Engineer: The target is an adhesin from Jiulongibacter sediminis, possibly a single domain of it: MVSFTETAKKKILEALSQPGISESYALRLGLSGGACAGKYIIGFDQKAADDDKYFIDGIPVIIAKKHLMYLMGKKVDYKTENNESFFGIE

The starting nanobody, numbered sequentially along its chain, is: QVQLQESGGGLVQAGGSLRLTCALSERLRFAYVHGWFRQPPGKEREFVASLNMFDGSTHYTDSVKGRFTISRDNAENTLYLQMNSLKTEDTAVYYCAASRSVSPRSPEDYDYWGQGTQVTVSS

Backbone model:
Amino acid sequence: MVSFTETAKKKILEALSQPGISESYALRLGLSGGACAGKYIIGFDQKAADDDKYFIDGIPVIIAKKHLMYLMGKKVDYKTENNESFFGIE
Amino acid sequence: QVQLQESGGGLVQAGGSLRLTCALSERLRFAYVHGWFRQPPGKEREFVASLNMFDGSTHYTDSVKGRFTISRDNAENTLYLQMNSLKTEDTAVYYCAASRSVSPRSPEDYDYWGQGTQVTVSS
């Protein structure tokens, strides 16, 4: 299953506390584009019919069924480089 | 069905100000990064500013630093670009965009685009 570093977990939980995020929102992890050119995606989104929902380290996570195999064993981190902060999935 | 809609463009004299507005659909409300791009006449679309929705951090292209400000109204799902001290070289079609990519560094990393609003700066 996917895992989170402590820095990523903290950032995501803080972001889930934003005004206007209802219980219908969860952290979407997935891929965009084709398998050869796909990029990891992240953001808050609502569950769709082709998603499964998980709870990982207290984080509500949604993943499209077709994306799950590409996320298994991946780790989500929050990094700062050159004064820019971003998530990485490795 | 997913929409970004820009407004607020127009004709303004050099040294003036404009505020562009982008209405975001509910699904894009909490996308990872929102941004503004522009396409000057006869040129490629270029990055202007971005706002990370998780930590509120911003990034600007060098030519607009200190003059342009990206911001968001948390309650109205609206993204803004405040443009001050406008110059004739700021003339362009301005586009609102959203990305779900974990490392959105270029236009190719943005998944959703508005239709654009024209800004014309006269001398």
């Amino acid at each position: 299953m996917v895992s989170f570093t402590e820095t990523a977990k903290k950032k995501i939980l803080e972001a889930l506390s934003q005004p206007g995020i209802s219980e219908s929102y969860a952290l979407r992890l997935g891929l965009s584009g084709g398998a050869c050119a796909g990029k990891y995606i992240i953001g808050f989104d609502q569950k769709a019919a082709d998603d499964d929902k998980y709870f990982i380290d207290g984080i509500p996570v949604i993943i499209a069924k077709k994306h799950l195999m590409y996320l298994m064993g991946k780790k989500v981190d929050y990094k700062t480089e050159n004064n820019e902060s971003f998530f990485g999935i490795e | 069905q997913v929409q970004l809609q820009e407004s607020g463009g127009g004709l303004v004299q050099a040294g003036g100000s404009l505020r562009l507005t982008c209405a975001l659909s509910e699904r894009l409300r909490f996308a990872y990064v929102h941004g503004w791009f522009r396409q000057p006449p006869g040129k490629e679309r270029e990055f202007v500013a971005s706002l990370n929705m998780f930590d509120g951090s911003t990034h600007y292209t060098d030519s607009v630093k200190g003059r342009f400000t990206i911001s968001r109204d948390n309650a109205e799902n609206t993204l803004y670009l405040q443009m001050n001290s406008l110059k004739t070289e700021d003339t362009a079609v301005y586009y609102c965009a959203a990305s779900r990519s974990v490392s959105p560094r270029s236009p190719e990393d943005y998944d959703y685009w508005g239709q654009g609003t024209q800004v014309t700066v006269s001398s």

Analyst: All structures and binding effects discussed here are computed predictions rather than measurements.

Engineer: What does the binder mutation F54Y do?

Analyst: It ranks far worse than the starting design. F54, in CDR2, rests against the target's A15, L27, G43, F44 and F87, a nonpolar patch. With tyrosine, the complex can no longer be modelled reliably. The added hydroxyl probably lacks room or a hydrogen-bonding partner there.

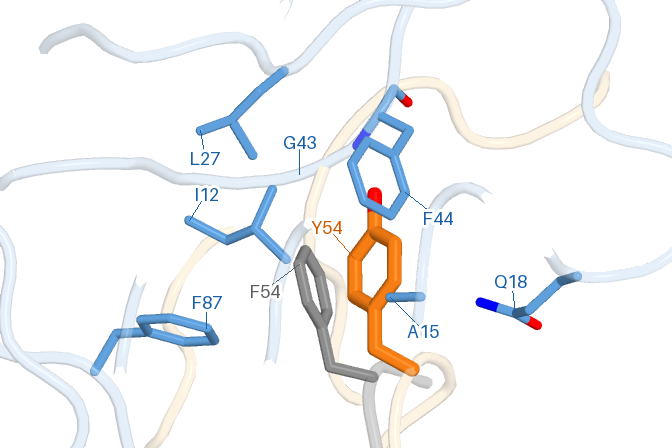
F54Y laid onto the earlier pose near target A15, L27, F44 and F87, with the old side chain gray, the new one orange and target residues blue. In every panel, a dashed line is a polar contact in that particular model; only those that persist from model to model count as bonds in the text.

Engineer: And the same substitution in CDR1, F30Y?

Analyst: The predicted effect is negative. F30 lies against the target's G20, I21, Y25 and F44, and its backbone hydrogen-bonds to that of F44. Tyrosine keeps most of this but trades packing on G20 for a hydrogen bond to its backbone. That bond may not repay the cost of taking a hydroxyl out of water.

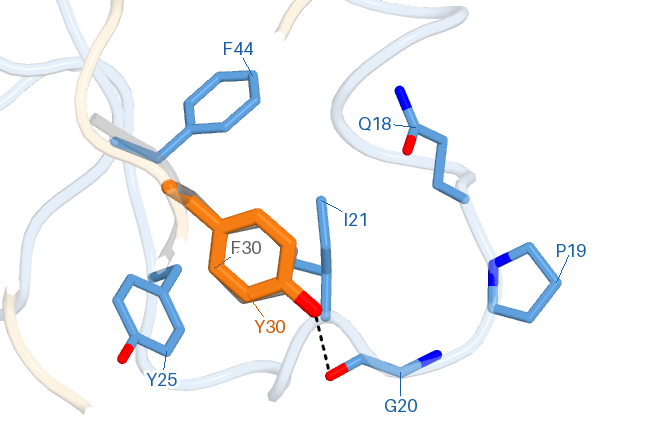
F30Y with target G20, I21, Y25 and F44.

Engineer: How does F30R compare?

Analyst: It scores far below the starting design, which remains the current lead. No dependable binding arrangement emerges. A flexible, charged arginine is presumably a poor substitute for a flat nonpolar ring among the target's I21, Y25 and F44.

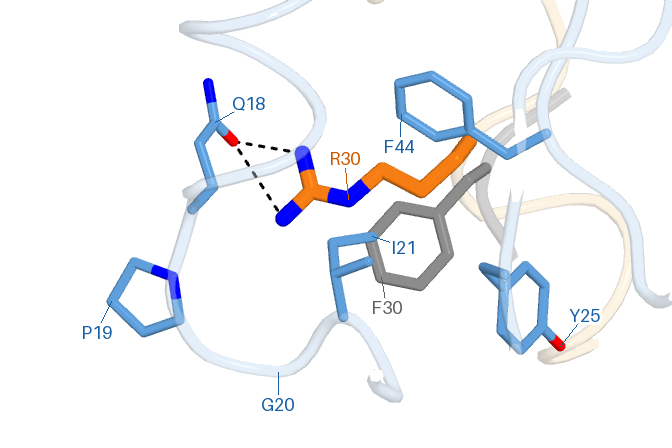
F30R near target I21, Y25 and F44.

Engineer: What about V33I, also in CDR1?

Analyst: It is favored by the calculation and becomes the current lead. Neither valine nor isoleucine makes lasting contact with the target, but the binder's framework residue R72 gains a hydrogen bond to target Q18. The extra methylene might adjust packing within the nanobody, so the benefit seems indirect.

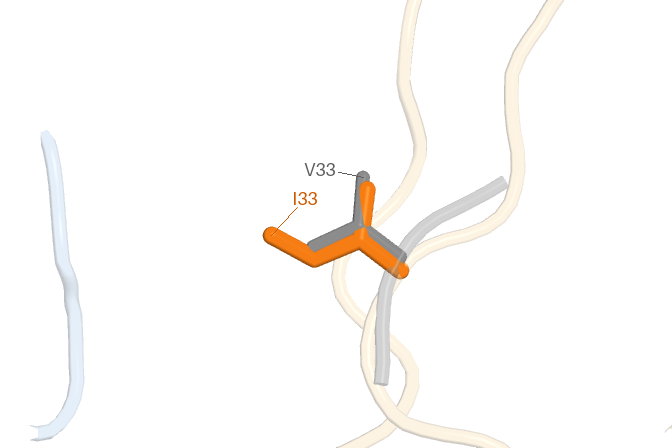
V33I, with no target residue close enough to be drawn.

Engineer: With I33 in place, how does R100Y fare?

Analyst: The predicted effect is strongly negative. R100, in CDR3, lies along the target's I41, I42 and D45. It forms a salt bridge with D45, hydrogen-bonds to the F44 backbone and pairs backbone to backbone with I42. Tyrosine retains only the packing on the isoleucines. The site appears to need arginine's long reach and charged tip.

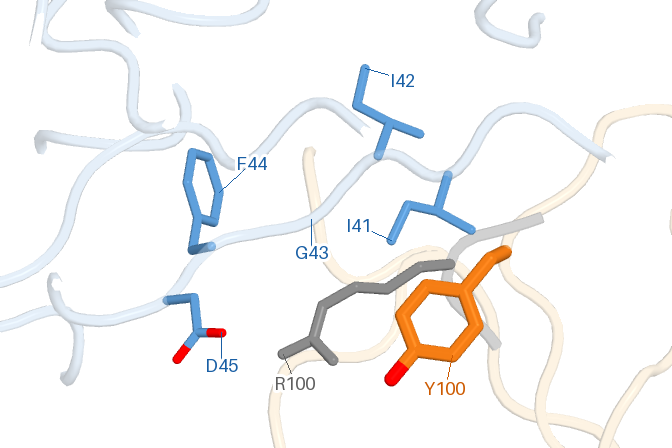
R100Y alongside target I41, I42, F44 and D45.

Engineer: What happens with R29Q in CDR1?

Analyst: It ranks worse than the current lead. R29 only grazes the target's P19, G20 and Y25, and glutamine grazes just Y25, while binder V102 gains packing on target I41. These small changes do not explain the decline.

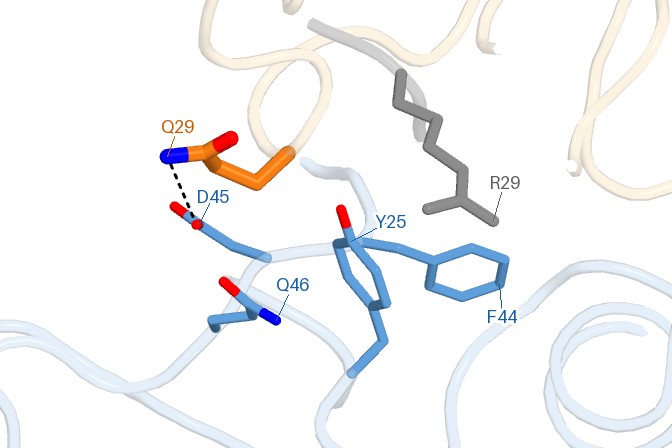
R29Q near target Y25, F44, D45 and Q46, with the old binder laid onto the new pose.

Engineer: And E26L, in the same loop?

Analyst: The calculation disfavors it. E26 packs against target Y25 and hydrogen-bonds to it through both side chain and backbone. Leucine keeps only the backbone bond. Elsewhere, binder M53 gains contact with target F44, but R72 loses its bond to Q18. A polar side chain likely suits Y25 better, since leucine cannot hydrogen-bond to a tyrosine hydroxyl.

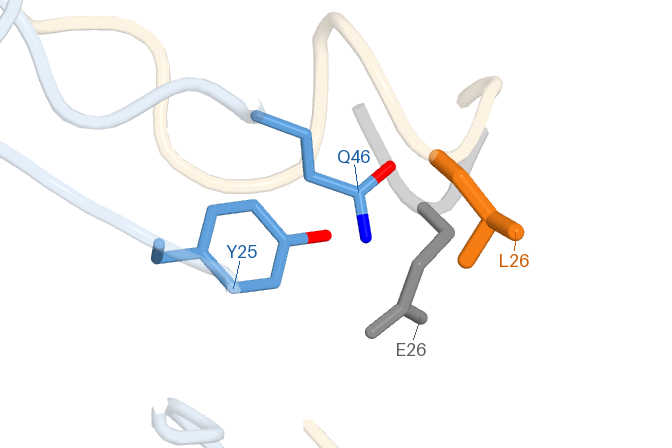
E26L beside target Y25 and Q46.

Engineer: What is the result for Y32R?

Analyst: It scores far below the current lead. Y32, in CDR1, packs against the target's I42 and F87 and hydrogen-bonds to the F87 backbone. With arginine, the placement of the binder becomes uncertain. Arginine can donate hydrogen bonds, but it probably cannot replace the ring between those hydrophobic residues.

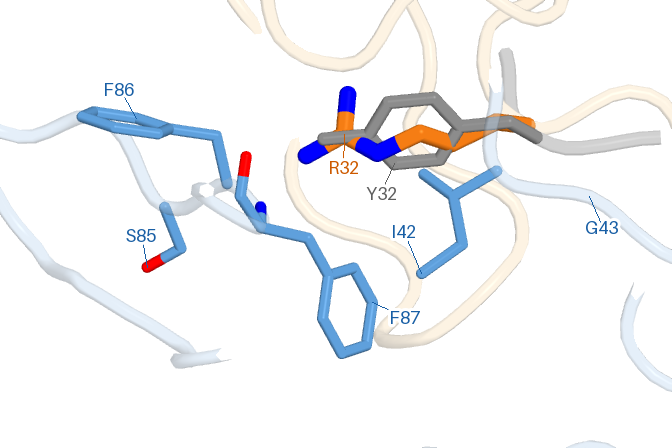
Y32R near target I42 and F87.

Engineer: How about three CDR1 mutations together, R27P/R29T/F30M?

Analyst: The combination ranks far worse. Binder R27 had a salt bridge with target D45, whereas proline contacts Y25 instead. T29 takes over the backbone pairing with F44 and some of F30's packing, leaving M30 only loosely engaged. The E26 backbone bond to Y25 and the R72 bond to Q18 also disappear. The loop seems to slip along the target, though no single mutation can be blamed.

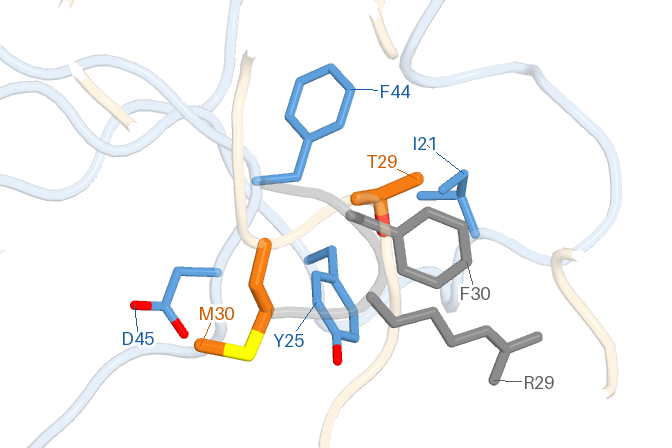
F30M and R29T near target I21, Y25, F44 and D45, with the old binder laid onto the new pose.

Engineer: What does D111R do in CDR3?

Analyst: Its predicted effect is positive, so the current lead now carries V33I/D111R. Aspartate hardly reaches target S32, while the longer arginine packs against it. Binder A31 also gains a backbone hydrogen bond with target F44, and M53 gains packing there. The benefit may come from the whole binder seating better, as no new salt bridge appears.

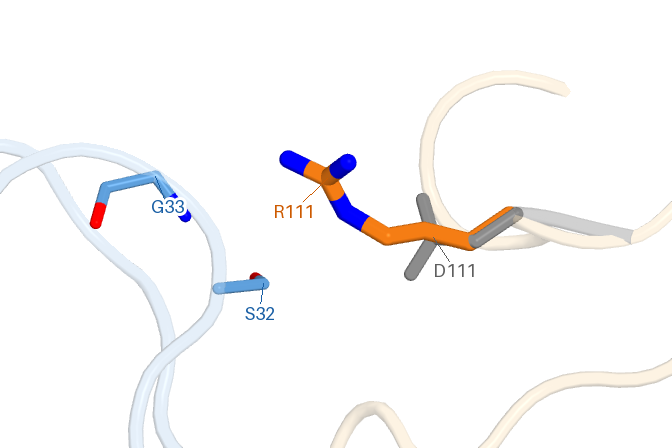
D111R beside target S32 and G33.

Engineer: How does A31S fare on that design?

Analyst: It is disfavored by the calculation. This CDR1 position keeps its backbone bond to target F44 with either residue, so the contacts offer no explanation. Possibly serine's hydroxyl finds no partner.

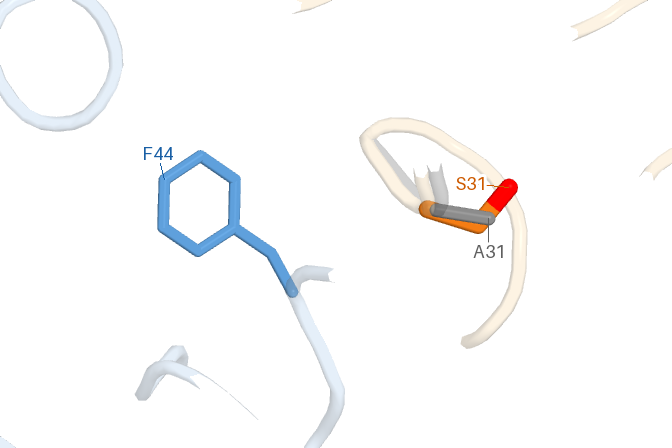
A31S next to target F44.

Engineer: And S103N in CDR3?

Analyst: It scores about level with the current lead and is not kept. Serine skims the target's F86 and F87. Asparagine packs on F86 and makes a backbone hydrogen bond to K39, but the added contact brings no clear predicted gain.

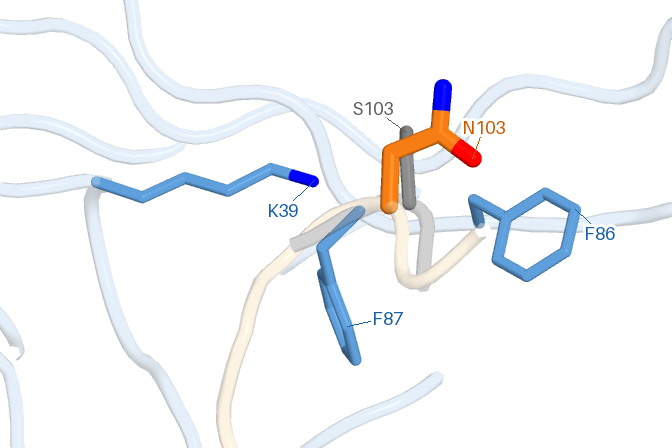
S103N with target K39, F86 and F87.

Engineer: What about R100N?

Analyst: It ranks worse. Asparagine preserves the packing on target I41 and I42 and the backbone pairing with I42, but loses the D45 salt bridge and the bond to F44. Binder A31 loses its F44 bond too. Both replacements at position 100 give up D45, which suggests that the charge pair matters. Asparagine may suffer less than tyrosine because the I42 pairing survives.

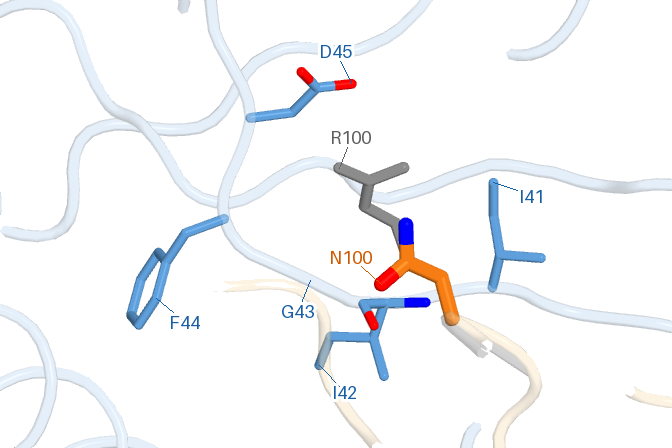
R100N alongside target I41, I42, F44 and D45.

Engineer: What does R27L do by itself?

Analyst: The calculation strongly disfavors it. Leucine removes a like-charge approach to target R28, but also the salt bridge with D45. Binder E26, F30 and A31 lose contacts with Y25, G20 and F44, respectively. V102 gains contact with target G88, while R100 now sits near R28. The salt bridge seems to anchor CDR1 and outweigh the nearby repulsion.

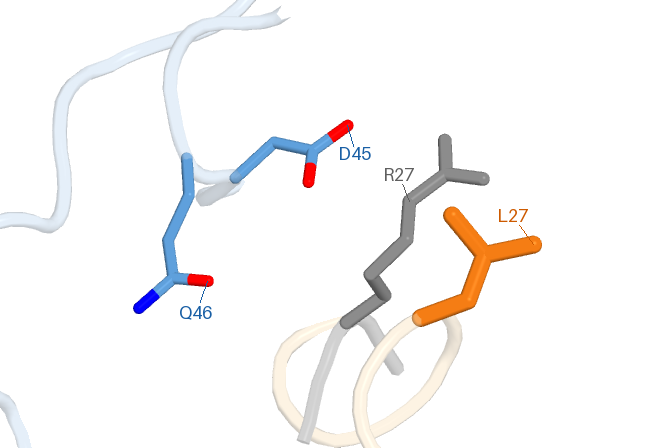
R27L near target D45 and Q46.

Engineer: And Y32M?

Analyst: The predicted effect is strongly negative, and no trustworthy model of the complex results. Methionine is hydrophobic, but lacks the ring that meets target I42 and F87 and the hydroxyl that can reach the F87 backbone. Taken with Y32R, this suggests that tyrosine's shape and hydrogen bond work together.

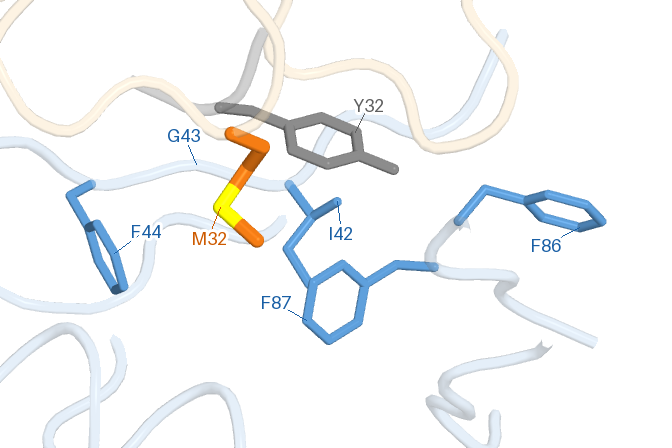
Y32M near target I42, F86 and F87.

Engineer: How does S99T/S101I/S103N in CDR3 compare?

Analyst: It scores above the current lead and replaces it, with all three mutations carried forward. Position 99 has no stable target contact before or after. S101 only brushes the target's Y40 and I41, whereas isoleucine packs on K39, plausibly along its nonpolar stem. N103 rests against F86. Since S103N alone is neutral, T99 or I101 probably contributes, but their effects are not separated.

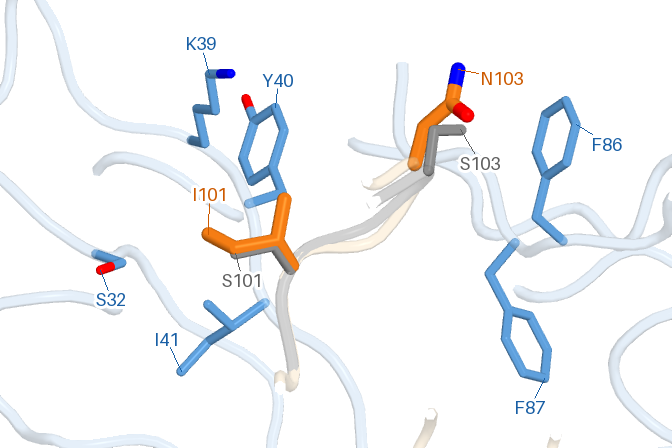
S101I and S103N with target K39, Y40, I41 and F86.

Engineer: What about D55W in CDR2?

Analyst: It ranks about the same, so aspartate stays. D55 hydrogen-bonds to target Y78. Tryptophan instead spreads over K11, Y78, S85, F86 and F87, while binder N52 loses its bond to the S85 backbone. The extra packing may simply offset the lost hydrogen bonds.

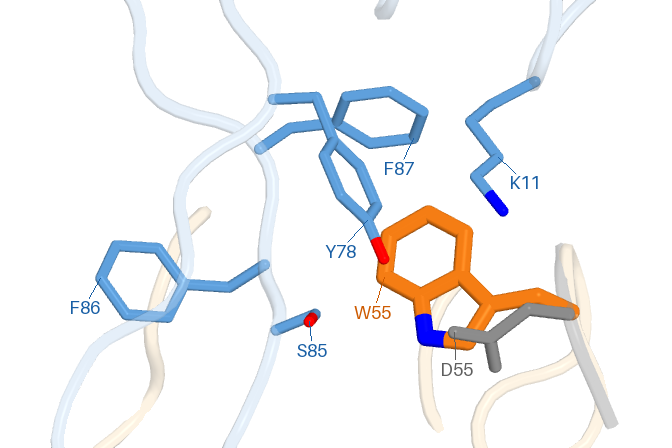
D55W against target K11, Y78, S85, F86 and F87.

Engineer: And the reversion N103S?

Analyst: The predicted effect is neutral, and the current lead keeps N103. Serine also packs on target F86 and adds a hydrogen bond to the F87 backbone, while binder D55 gains contact with K11. This further suggests that the triple mutation's benefit comes from position 99, position 101 or both.

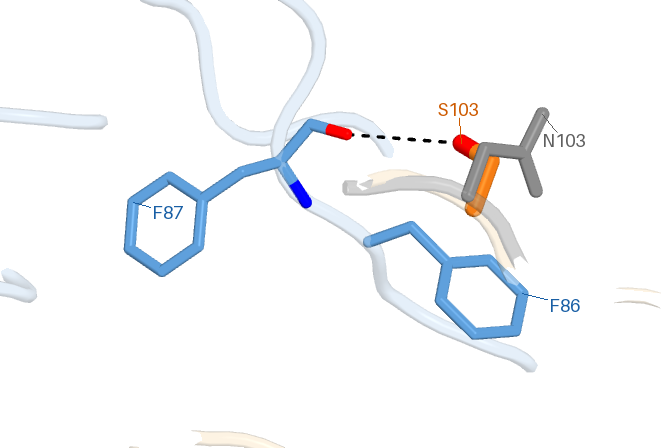
N103S beside target F86 and F87.

Engineer: Which design comes out best overall?

Analyst: The one carrying V33I/S99T/S101I/S103N/D111R, which ranks far better than the start and has a confidently predicted interface. Its sequence is: QVQLQESGGGLVQAGGSLRLTCALSERLRFAYIHGWFRQPPGKEREFVASLNMFDGSTHYTDSVKGRFTISRDNAENTLYLQMNSLKTEDTAVYYCAATRIVNPRSPEDYRYWGQGTQVTVSS

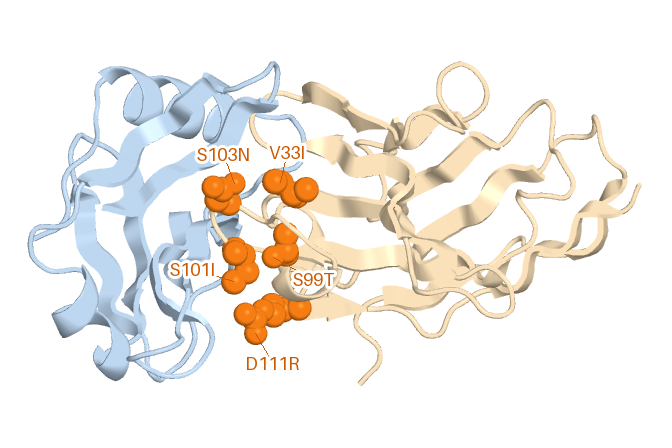
The whole final complex, with the target pale blue, the binder pale orange and side chains that differ from the start as orange spheres.

Engineer: So what does this target want from a binder?

Analyst: The predictions favor an aromatic core: binder F30 against target I21, Y25 and F44, F54 against A15, L27, F44 and F87, and Y32 against I42 and F87. They also favor arginines at binder positions 27 and 100, both paired with target D45, and E26 hydrogen-bonded to Y25. Binder A31, R100 and V102 pair their backbones with the target strand running from Y40 to F44, though V102 itself is untested.

The predicted gains lie around that core: I33 away from direct contact, R111 against target S32, and T99 with I101, which meets K39. Positions 55 and 103 tolerate the alternatives tried. The calculations argue against adding hydroxyls at 30, 31 or 54, putting arginine at 30 or 32, removing the ring at 32, swapping R29 for glutamine, or giving up either salt bridge to D45.